The target was a hydrogenase expression/formation C-terminal domain-containing protein from Pinisolibacter, possibly a single domain of it, with the sequence: MNADCGHPAPAASLADAVFAELAHALARLAETGEETVVDLRSLPFGPADLEALAEKLGTGEVTVTLAVAGRSEVRETGWAGIWWVRHFGDGEDVVAEEVQVTRIPEILVSHPDDVAFAARRMADAVVTTGPQEPTAADEEDMSRG

The starting design was a 91-residue minibinder: GYYYVDDLEYEAYQDEDGNWYVDREIYLKNDDNEVYISSTSELKDYSGEDLEVRAYPVPQEDTYTLYIANIYKDEDGDKQYQWEEITFPAQ

In silico complex, binder last:
């Protein structure tokens, strides 16, 4: 074999450098399950860098909008395990923006307390819609008093 | 040609107050020239474990921007990226 320097090609942009780090992070997710969050607002990105990274990451089929305590957008990229997450303040101001390397962003997972509360309410609704019983006197003392 | 990182050496250390720093020696090379960059940065919340340093030279008009990723385990046990940049003249 001829001698080969083997040195890596230089990054063409900051977007290329970040993309390379996301590739490292995805490999860690695949091998060990280690999750990574890259805070895009902590980087000296210009608009062209952000657009270039978005183009390299591409889009998948899942887009989620959450209206809990403000507006958040979660978007699957073209790379399984890599997600683009934006949090908005008033209007269209982006207050946080990150790329998450994970199987599923935690913000998308129903909170166990919410599920437990919903289950109790749903069970109550089933009982309330059951057959009417004329013998029960209504105790209207359900007020918050 | 374009510059690439020929060699990158680094060492972390603490000062008397317990603050962490990294000294970096970065050797860049193109077809005709060599560039040497020596730099020190504070590592915020570094646990003392799992430090890696990678550098990415990016051409601009008359200069290069060297983007440096300091990658380490923080005191909470989480992976942290601390990015920095250094500008050097292009040939």
């Amino acid at each position: 074999m001829n001698a080969d320097c083997g040195h890596p090609a230089p990054a063409a942009s900051l977007a290329d450098a970040v993309f390379a780090e996301l590739a490292h992070a995805l490999a860690r997710l695949a091998e060990t399950g280690e999750e990574t969050v890259v805070d895009l607002r902590s980087l000296p990105f210009g608009p062209a860098d952000l657009e270039a990274l978005a183009e390299k990451l591409g889009t998948g089929e899942v887009t989620v909008t959450l209206a809990v305590a403000g507006r958040s957008e979660v978007r699957e990229t073209g790379w399984a395990g890599i997600w683009w997450v934006r949090h908005f303040g008033d209007g269209e101001d982006v207050v946080a923006e990150e790329v998450q390397v994970t199987r599923i962003p935690e913000i998308l997972v129903s909170h166990p307390d919410d599920v437990a509360f919903a289950a109790r309410r749903m069970a109550d609704a089933v009982v309330t819609t059951g057959p009417q019983e004329p013998t029960a006197a209504d105790e209207e003392d359900m007020s918050r008093g | 040609g374009y510059y690439y990182v020929d060699d990158l050496e680094y060492e972390a250390y603490q000062d008397e107050d317990g603050n962490w720093y990294v000294d970096r020696e970065i050797y860049l090379k193109n077809d005709d020239n060599e560039v040497y960059i020596s730099s020190t940065s504070e590592l915020k919340d570094y646990s003392g474990e799992d430090l890696e340093v990678r550098a990415y030279p990016v051409p601009q008009e008359d200069t290069y921007t060297l983007y440096i990723a300091n990658i380490y385990k923080d005191e909470d046990g989480d992976k942290q990226y601390q990015w920095e940049e250094i500008t050097f003249p292009a040939q």

All structures and binding outcomes described here were predicted by computation, and none was measured.

The site comprised a target helix bearing Leu14, Ala17, Val18, Glu21, His24 and Arg28, the loop before it, a strand from Glu35 to Val38, and nearby Leu43 and Pro44. The binder faced it mainly with strands 4, 5 and 6, where Arg54, Tyr56, Tyr81 and Trp83 converged on the target's Glu21. Each design was made from the best sequence so far, called the parent sequence, and compared with it.

Design 1 combined R24Y, I71A and K79R. The binder's Arg24 had no lasting contact, Ile71 grazed target Glu21, and Lys79 formed a salt bridge with target Glu34 while lying against the like-charged Arg28. The design ranked worse and was dropped. It could not be placed reliably on the target, so its contacts were unknown, and no single substitution could be blamed.

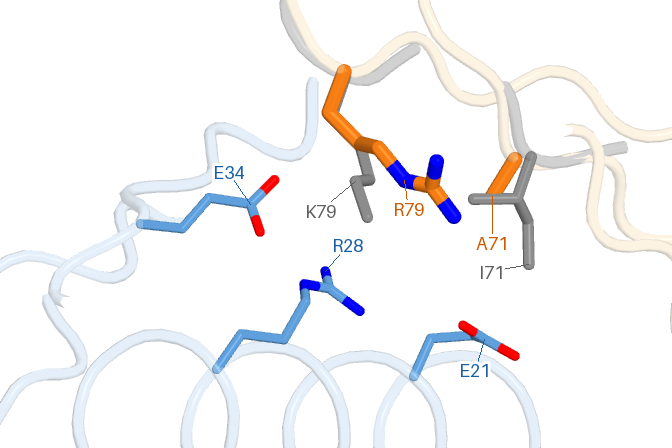
K79R and I71A are overlaid on the parent's pose near target Glu21, Arg28 and Glu34, with old side chains gray, new ones orange and target residues blue. Here and below, any dashes link polar atoms that lie close in one sampled model; only those that persist from model to model count as bonds in the text.

Design 2 introduced I71R and Y81R. Ile71 lay at the edge of target Glu21, while Tyr81, on binder strand 6, rested on that glutamate and hydrogen-bonded to it. The pair was predicted to weaken binding. No dependable pose emerged. Arginine complements glutamate in charge, but two more beside the binder's Arg54 and the target's Arg28 may have been too much.

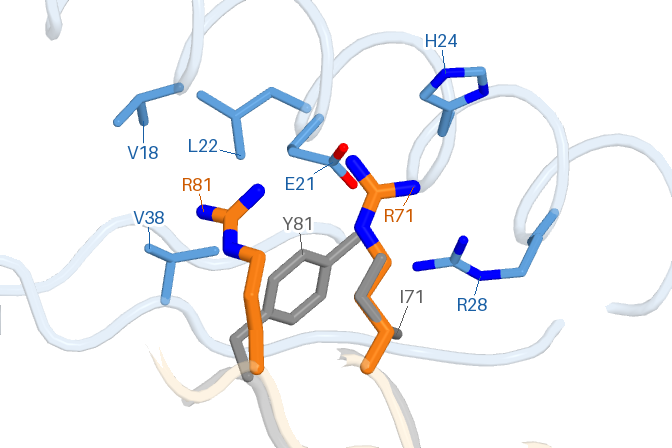
Y81R and I71R are overlaid on the parent's pose near target Glu21, His24, Arg28 and Val38.

Design 3 made V58M on strand 4, where valine touched Ala11 and Ser13 of the target loop. By the model, it was less likely to bind. Its placement was uncertain, though the longer methionine may have fitted poorly in a space suited to a short, branched side chain.

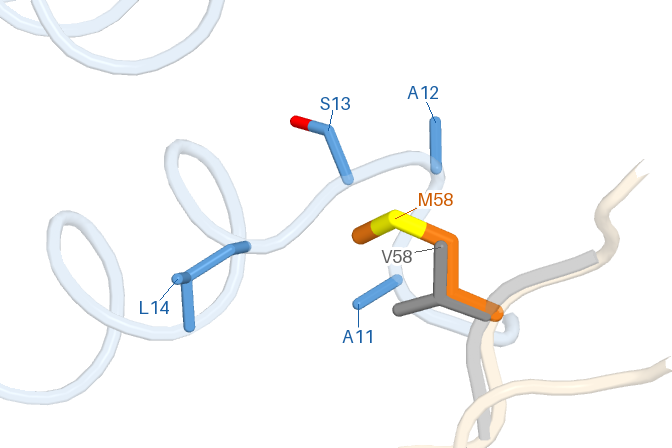
V58M is overlaid on the parent's pose beside target Ala11, Ala12, Ser13 and Leu14.

Design 4 carried Y56A, P59L and K79R. Tyr56, on strand 4, covered target Ala11 and Ala17 and hydrogen-bonded to Glu21. Pro59 brushed target Ala11, and Lys79 lay by target Arg28 and Glu34. The modelled interaction got weaker. With no trustworthy complex to inspect, loss of the tyrosine was only one plausible cause.

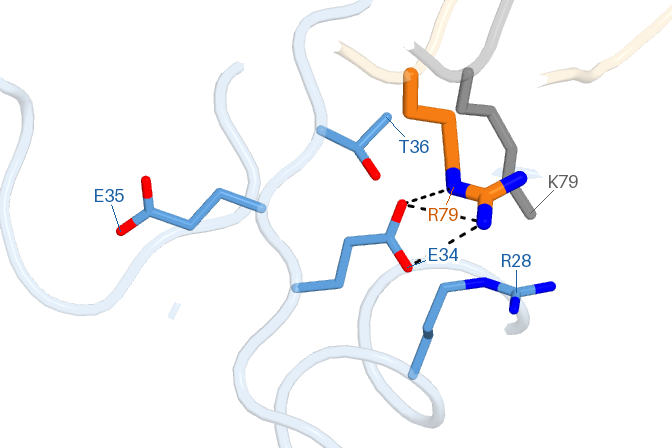
K79R is shown with target Arg28, Glu34, Glu35 and Thr36.

Design 5, Y56F, kept the ring but removed the hydroxyl that bonded to target Glu21. This substitution was predicted to diminish binding. The new contacts could not be established, but the result suggested that the hydrogen bond mattered.

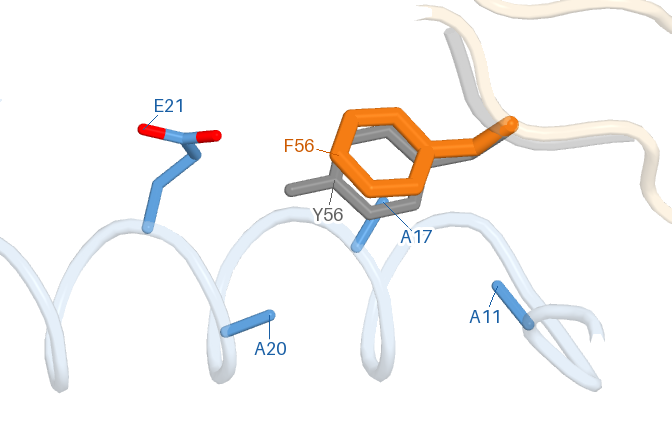
Y56F is overlaid on the parent's pose near target Ala11, Ala17, Ala20 and Glu21.

In design 6, Y56M replaced the same tyrosine, lying against the target helix, with a flexible nonpolar chain. It ranked worse, and the starting design remained the parent sequence. The pose was again unresolved. Alanine, phenylalanine and methionine all lack a side-chain donor for target Glu21, which may have been their shared shortcoming.

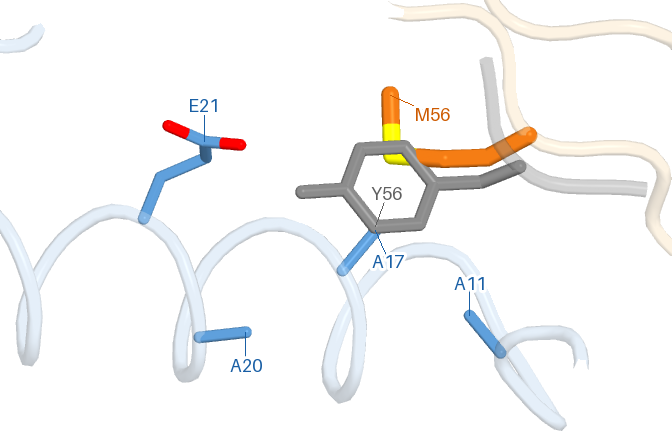
Y56M is shown with target Ala11, Ala17, Ala20 and Glu21.

Design 7 made K79Y on strand 6, removing the charge that both attracted target Glu34 and opposed target Arg28. The modelled interaction got far stronger, and this became the parent sequence. Tyr79 lay against target Arg28, Glu34 and Thr36, and its backbone hydrogen-bonded to those of target Glu35 and Val37. Elsewhere, the binder's Ala69 met target Glu21, and its Lys73 took over the salt bridge to Glu34. The neutral ring probably relieved repulsion and supplied a broad surface that helped the two strands pair. A side-chain substitution could thus alter the bonds made by the backbone.

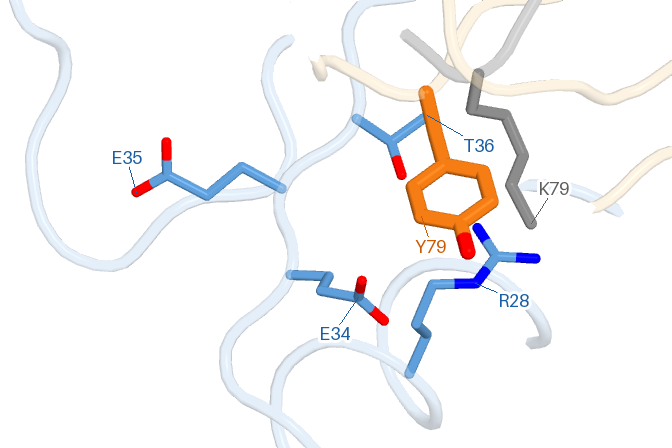
K79Y is shown with target Arg28, Glu34, Glu35 and Thr36.

Design 8 joined I71S, at a light contact with target Glu21 and Arg28, to Y79R, at the new strand pairing. It ranked far worse. No reliable pose was found. Restoring a positive charge beside target Arg28 was a likely cause, although the serine may have contributed.

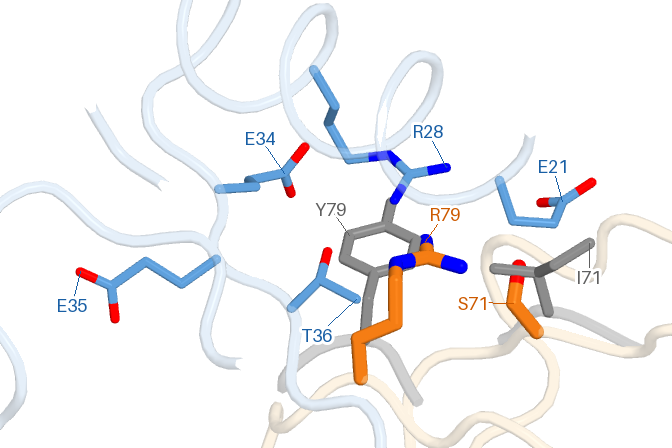
Y79R and I71S are overlaid on the parent's pose near target Glu21, Arg28, Glu34 and Thr36.

Design 9 tested Y4R and P57L. Tyr4, on strand 1, rested on target His7, and Pro57, on strand 4, skimmed target Pro10 and Ala11. Predicted binding was about the same, and neither substitution was kept. Arg4 only grazed the histidine and Leu57 touched as lightly as the proline had, suggesting that these peripheral contacts contributed little.

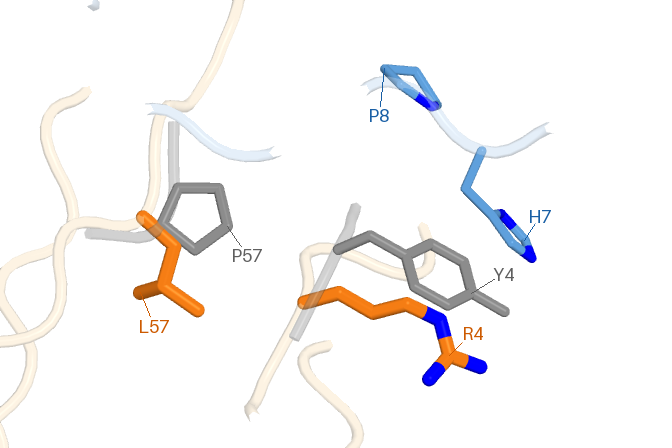
Y4R and P57L are shown with target His7 and Pro8.

Design 10 made T63S at a strand 5 position with no persistent target contact. The ranking hardly moved, and the parent sequence stood. Serine also stayed clear of the target, so the lost methyl group presumably had no role at the interface.

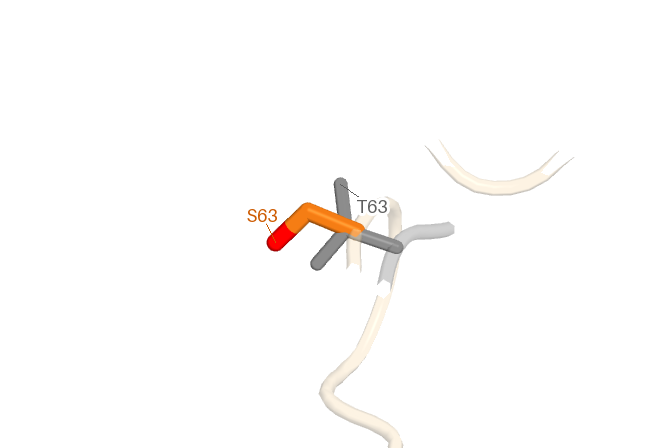
T63S is shown with no target residue near enough to draw.

Design 11 removed two negative charges from strand 6 through D78N and E85V. Asp78 had been close to target Glu35, and Glu85 had leaned on target Pro44. Together they were predicted to strengthen binding, and both were carried forward. Asn78 made only a glancing contact with target Glu35, as did Val85 with target Leu43 and Pro44. The benefit therefore seemed to come from easing repulsion or taking a charge off a nonpolar patch, but the two effects could not be separated.

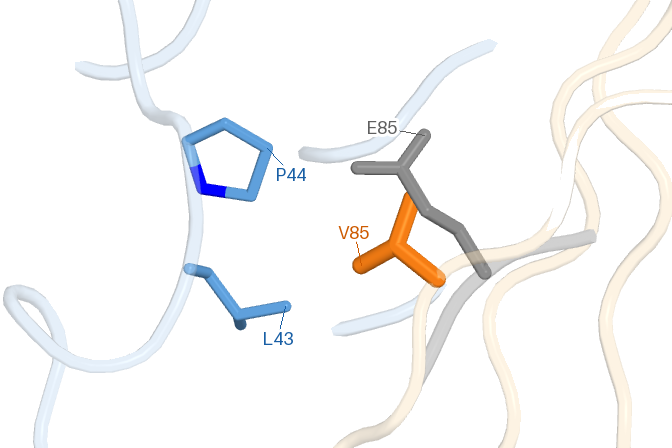
E85V is shown with target Leu43 and Pro44.

Design 12, E52D, shortened a strand 4 side chain that formed a salt bridge with target Arg28. The design was about as likely to bind, by the model, and was not adopted. Asp52 no longer held any contact, which implied that the bridge was worth little, as is common for ion pairs exposed to water.

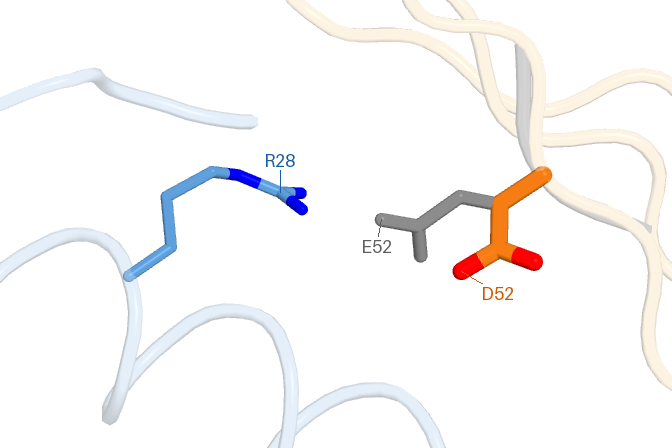
E52D is shown with target Arg28.

Design 13 paired Y56Q with W83F. Tyr56 now covered target Ala11, Ala17 and Ala20 as well as bonding to Glu21, while Trp83, on strand 6, contacted target Val18, Glu21 and Leu43. The substitutions were predicted to diminish binding greatly. The binder could not be positioned with confidence. Replacing both large aromatic residues probably stripped away central packing, though the share of each was unknown.

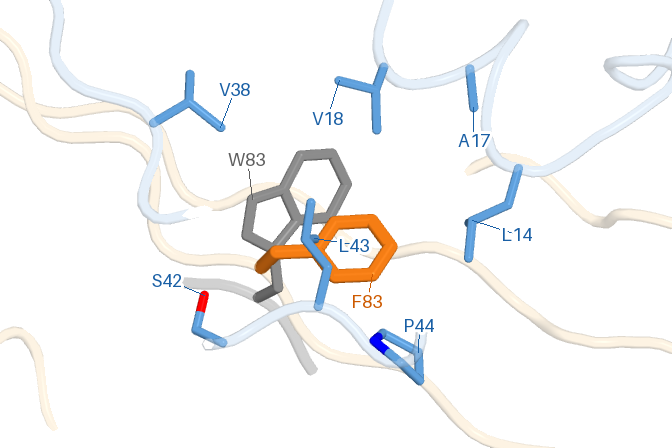
W83F is shown with target Leu14, Ala17, Val18, Ser42 and Leu43.

Design 14 comprised P57Q, P59D and I71A. Both strand 4 prolines lightly touched the target loop around Ala11, and Ile71 brushed target Glu21 and Arg28. The modelled interaction got much weaker. Gln57 gained a backbone hydrogen bond to target Ala11, while Asp59 and Ala71 lost contact. These small changes did not explain so large an effect.

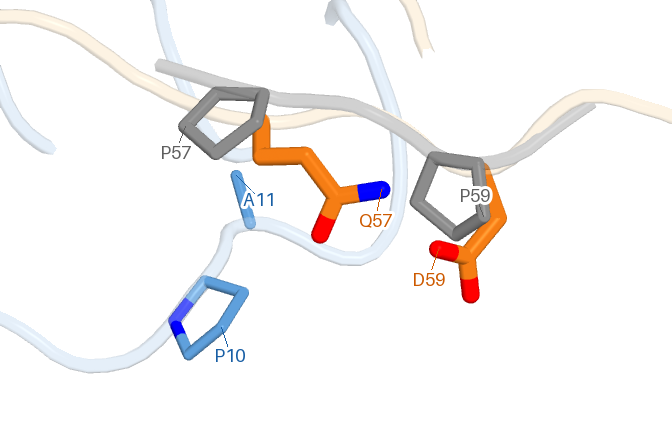
P57Q and P59D are shown with target Pro10 and Ala11.

Design 15 made Y67F on strand 5, where tyrosine sat against target Leu14, Leu43 and Pro44. It ranked level with the parent sequence, which was retained. Phe67 additionally reached target Ala17 and Val18, and the binder's Val85 settled on Pro44, but its Val58 and Trp83 drew away from target Ala11 and Val18, respectively. The hydroxyl appeared dispensable on this nonpolar patch, and the gains and losses may have cancelled.

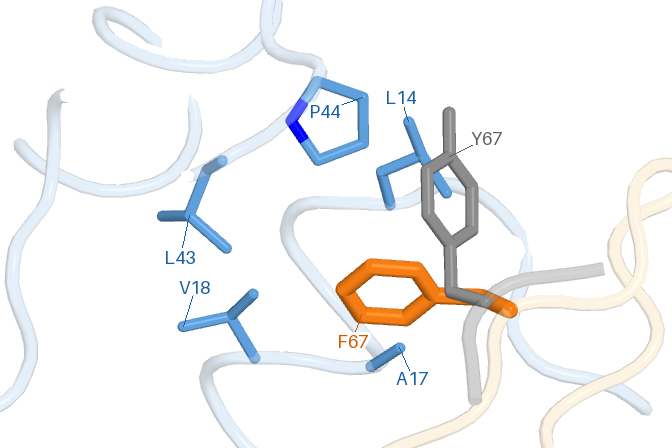
Y67F is shown with target Leu14, Ala17, Val18, Leu43 and Pro44.

Design 16 introduced Y3R and P57N. Tyr3, in a binder loop, just reached target Pro10, and Pro57 grazed target Pro10 and Ala11. By the model, this design was far less likely to bind. It had no credible pose, and the slight original contacts offered no explanation. An effect on the binder's own shape was possible.

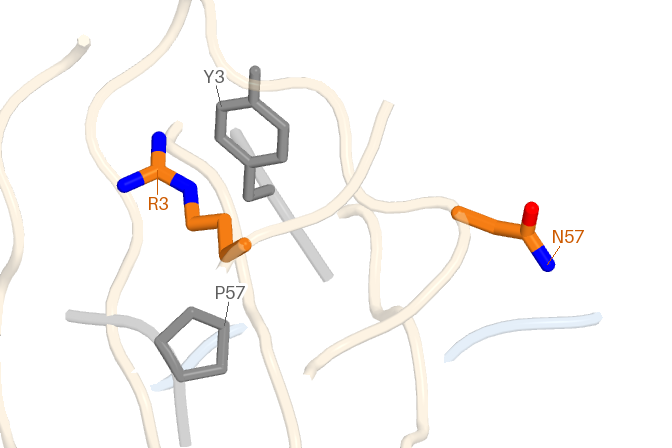
P57N and Y3R are overlaid on the parent's pose, with no target residue near enough to draw.

Design 17 combined Y2F, V58T and Y81I. Tyr2 touched target Pro10, Val58 touched target Ala11 and Ser13, and Tyr81 lay on target Thr36 and Val38 while hydrogen-bonding to the side chain and backbone of Glu21. Predicted binding was essentially unchanged, so the parent sequence stayed. Ile81 kept the packing without the hydrogen bonds, Thr58 added target Ala12, and Phe2 lost contact. The binder's Ile71, Trp83 and Val85 gained packing, while target Arg28 lost both its bridge to binder Glu52 and its closeness to binder Arg54. These shifts may have offset one another.

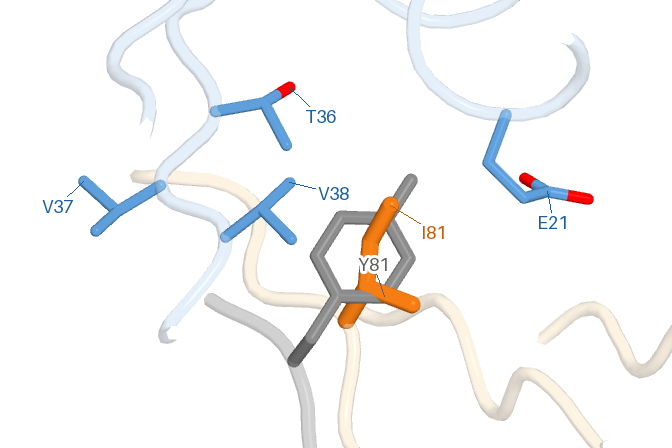
Y81I is shown with target Glu21, Thr36, Val37 and Val38.

Design 18 brought together T63S, Y67F and N70F on strand 5. Of the old residues only Tyr67 engaged the target, at Leu14, Leu43 and Pro44. The combination was predicted to boost binding and was kept. Phe67 contacted target Leu14, Ala17, Val18 and Pro44, whereas Ser63 and Phe70 made no lasting contact. The binder's Trp83 left target Val18 and gained packing and a hydrogen bond with Ser42, and its Val85 closed on target Pro44. Binder Glu52 and Val58 lost their contacts with target Arg28 and Ala11, respectively. Since T63S and Y67F had each been neutral, Phe70 may have acted indirectly or in concert with them, but it was never tested alone.

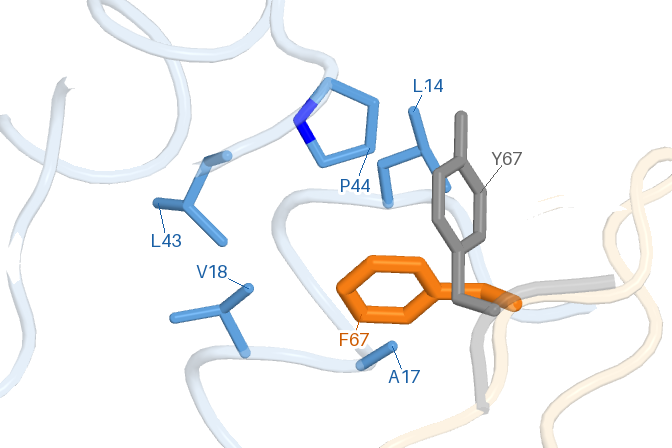
Y67F is shown among target Leu14, Ala17, Val18, Leu43 and Pro44.

Design 18 was the best overall and ranked far better than the start, with a confidently predicted interface. It carried T63S, Y67F, N70F, D78N, K79Y and E85V: GYYYVDDLEYEAYQDEDGNWYVDREIYLKNDDNEVYISSTSELKDYSGEDLEVRAYPVPQEDSYTLFIAFIYKDEDGNYQYQWEVITFPAQ

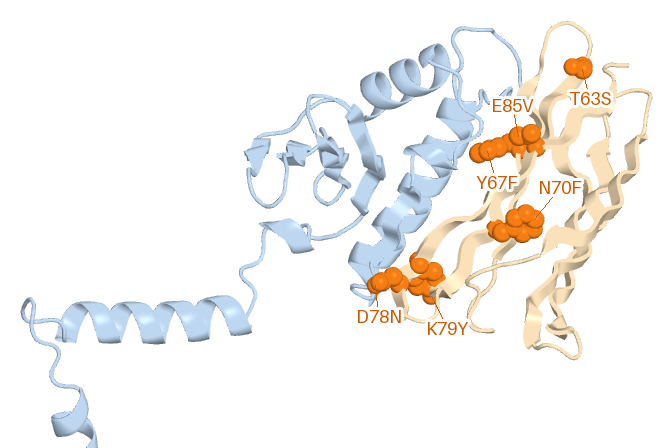
The whole final complex is shown with the target pale blue, the binder pale orange and side chains that differ from the start as orange spheres.

The predictions favored a binder that paired with the target strand and surrounded the target's Glu21 with aromatic and polar groups. The clearest preferences were for tyrosine at binder position 79, against target Arg28, Glu34 and Thr36, and tyrosine at 56, with its hydroxyl on target Glu21. The binder's Arg54 and Lys73 supplied salt bridges to target Glu21 and Glu34, although neither was varied. Its Tyr81 and Trp83 filled the center, with isoleucine tolerated at 81 in one combination. The target's nonpolar patch around Leu14 and Pro44 suited an aromatic ring at binder position 67 and probably an uncharged residue at 85, while position 58 suited a short, branched side chain.

The predictions disfavored positive charge at binder position 79, loss of the hydroxyl at 56 and methionine at 58. On evidence from combined substitutions only, they also argued against arginines at 71 and 81, acidic residues at 78 and 85, and smaller side chains at 71 and 83.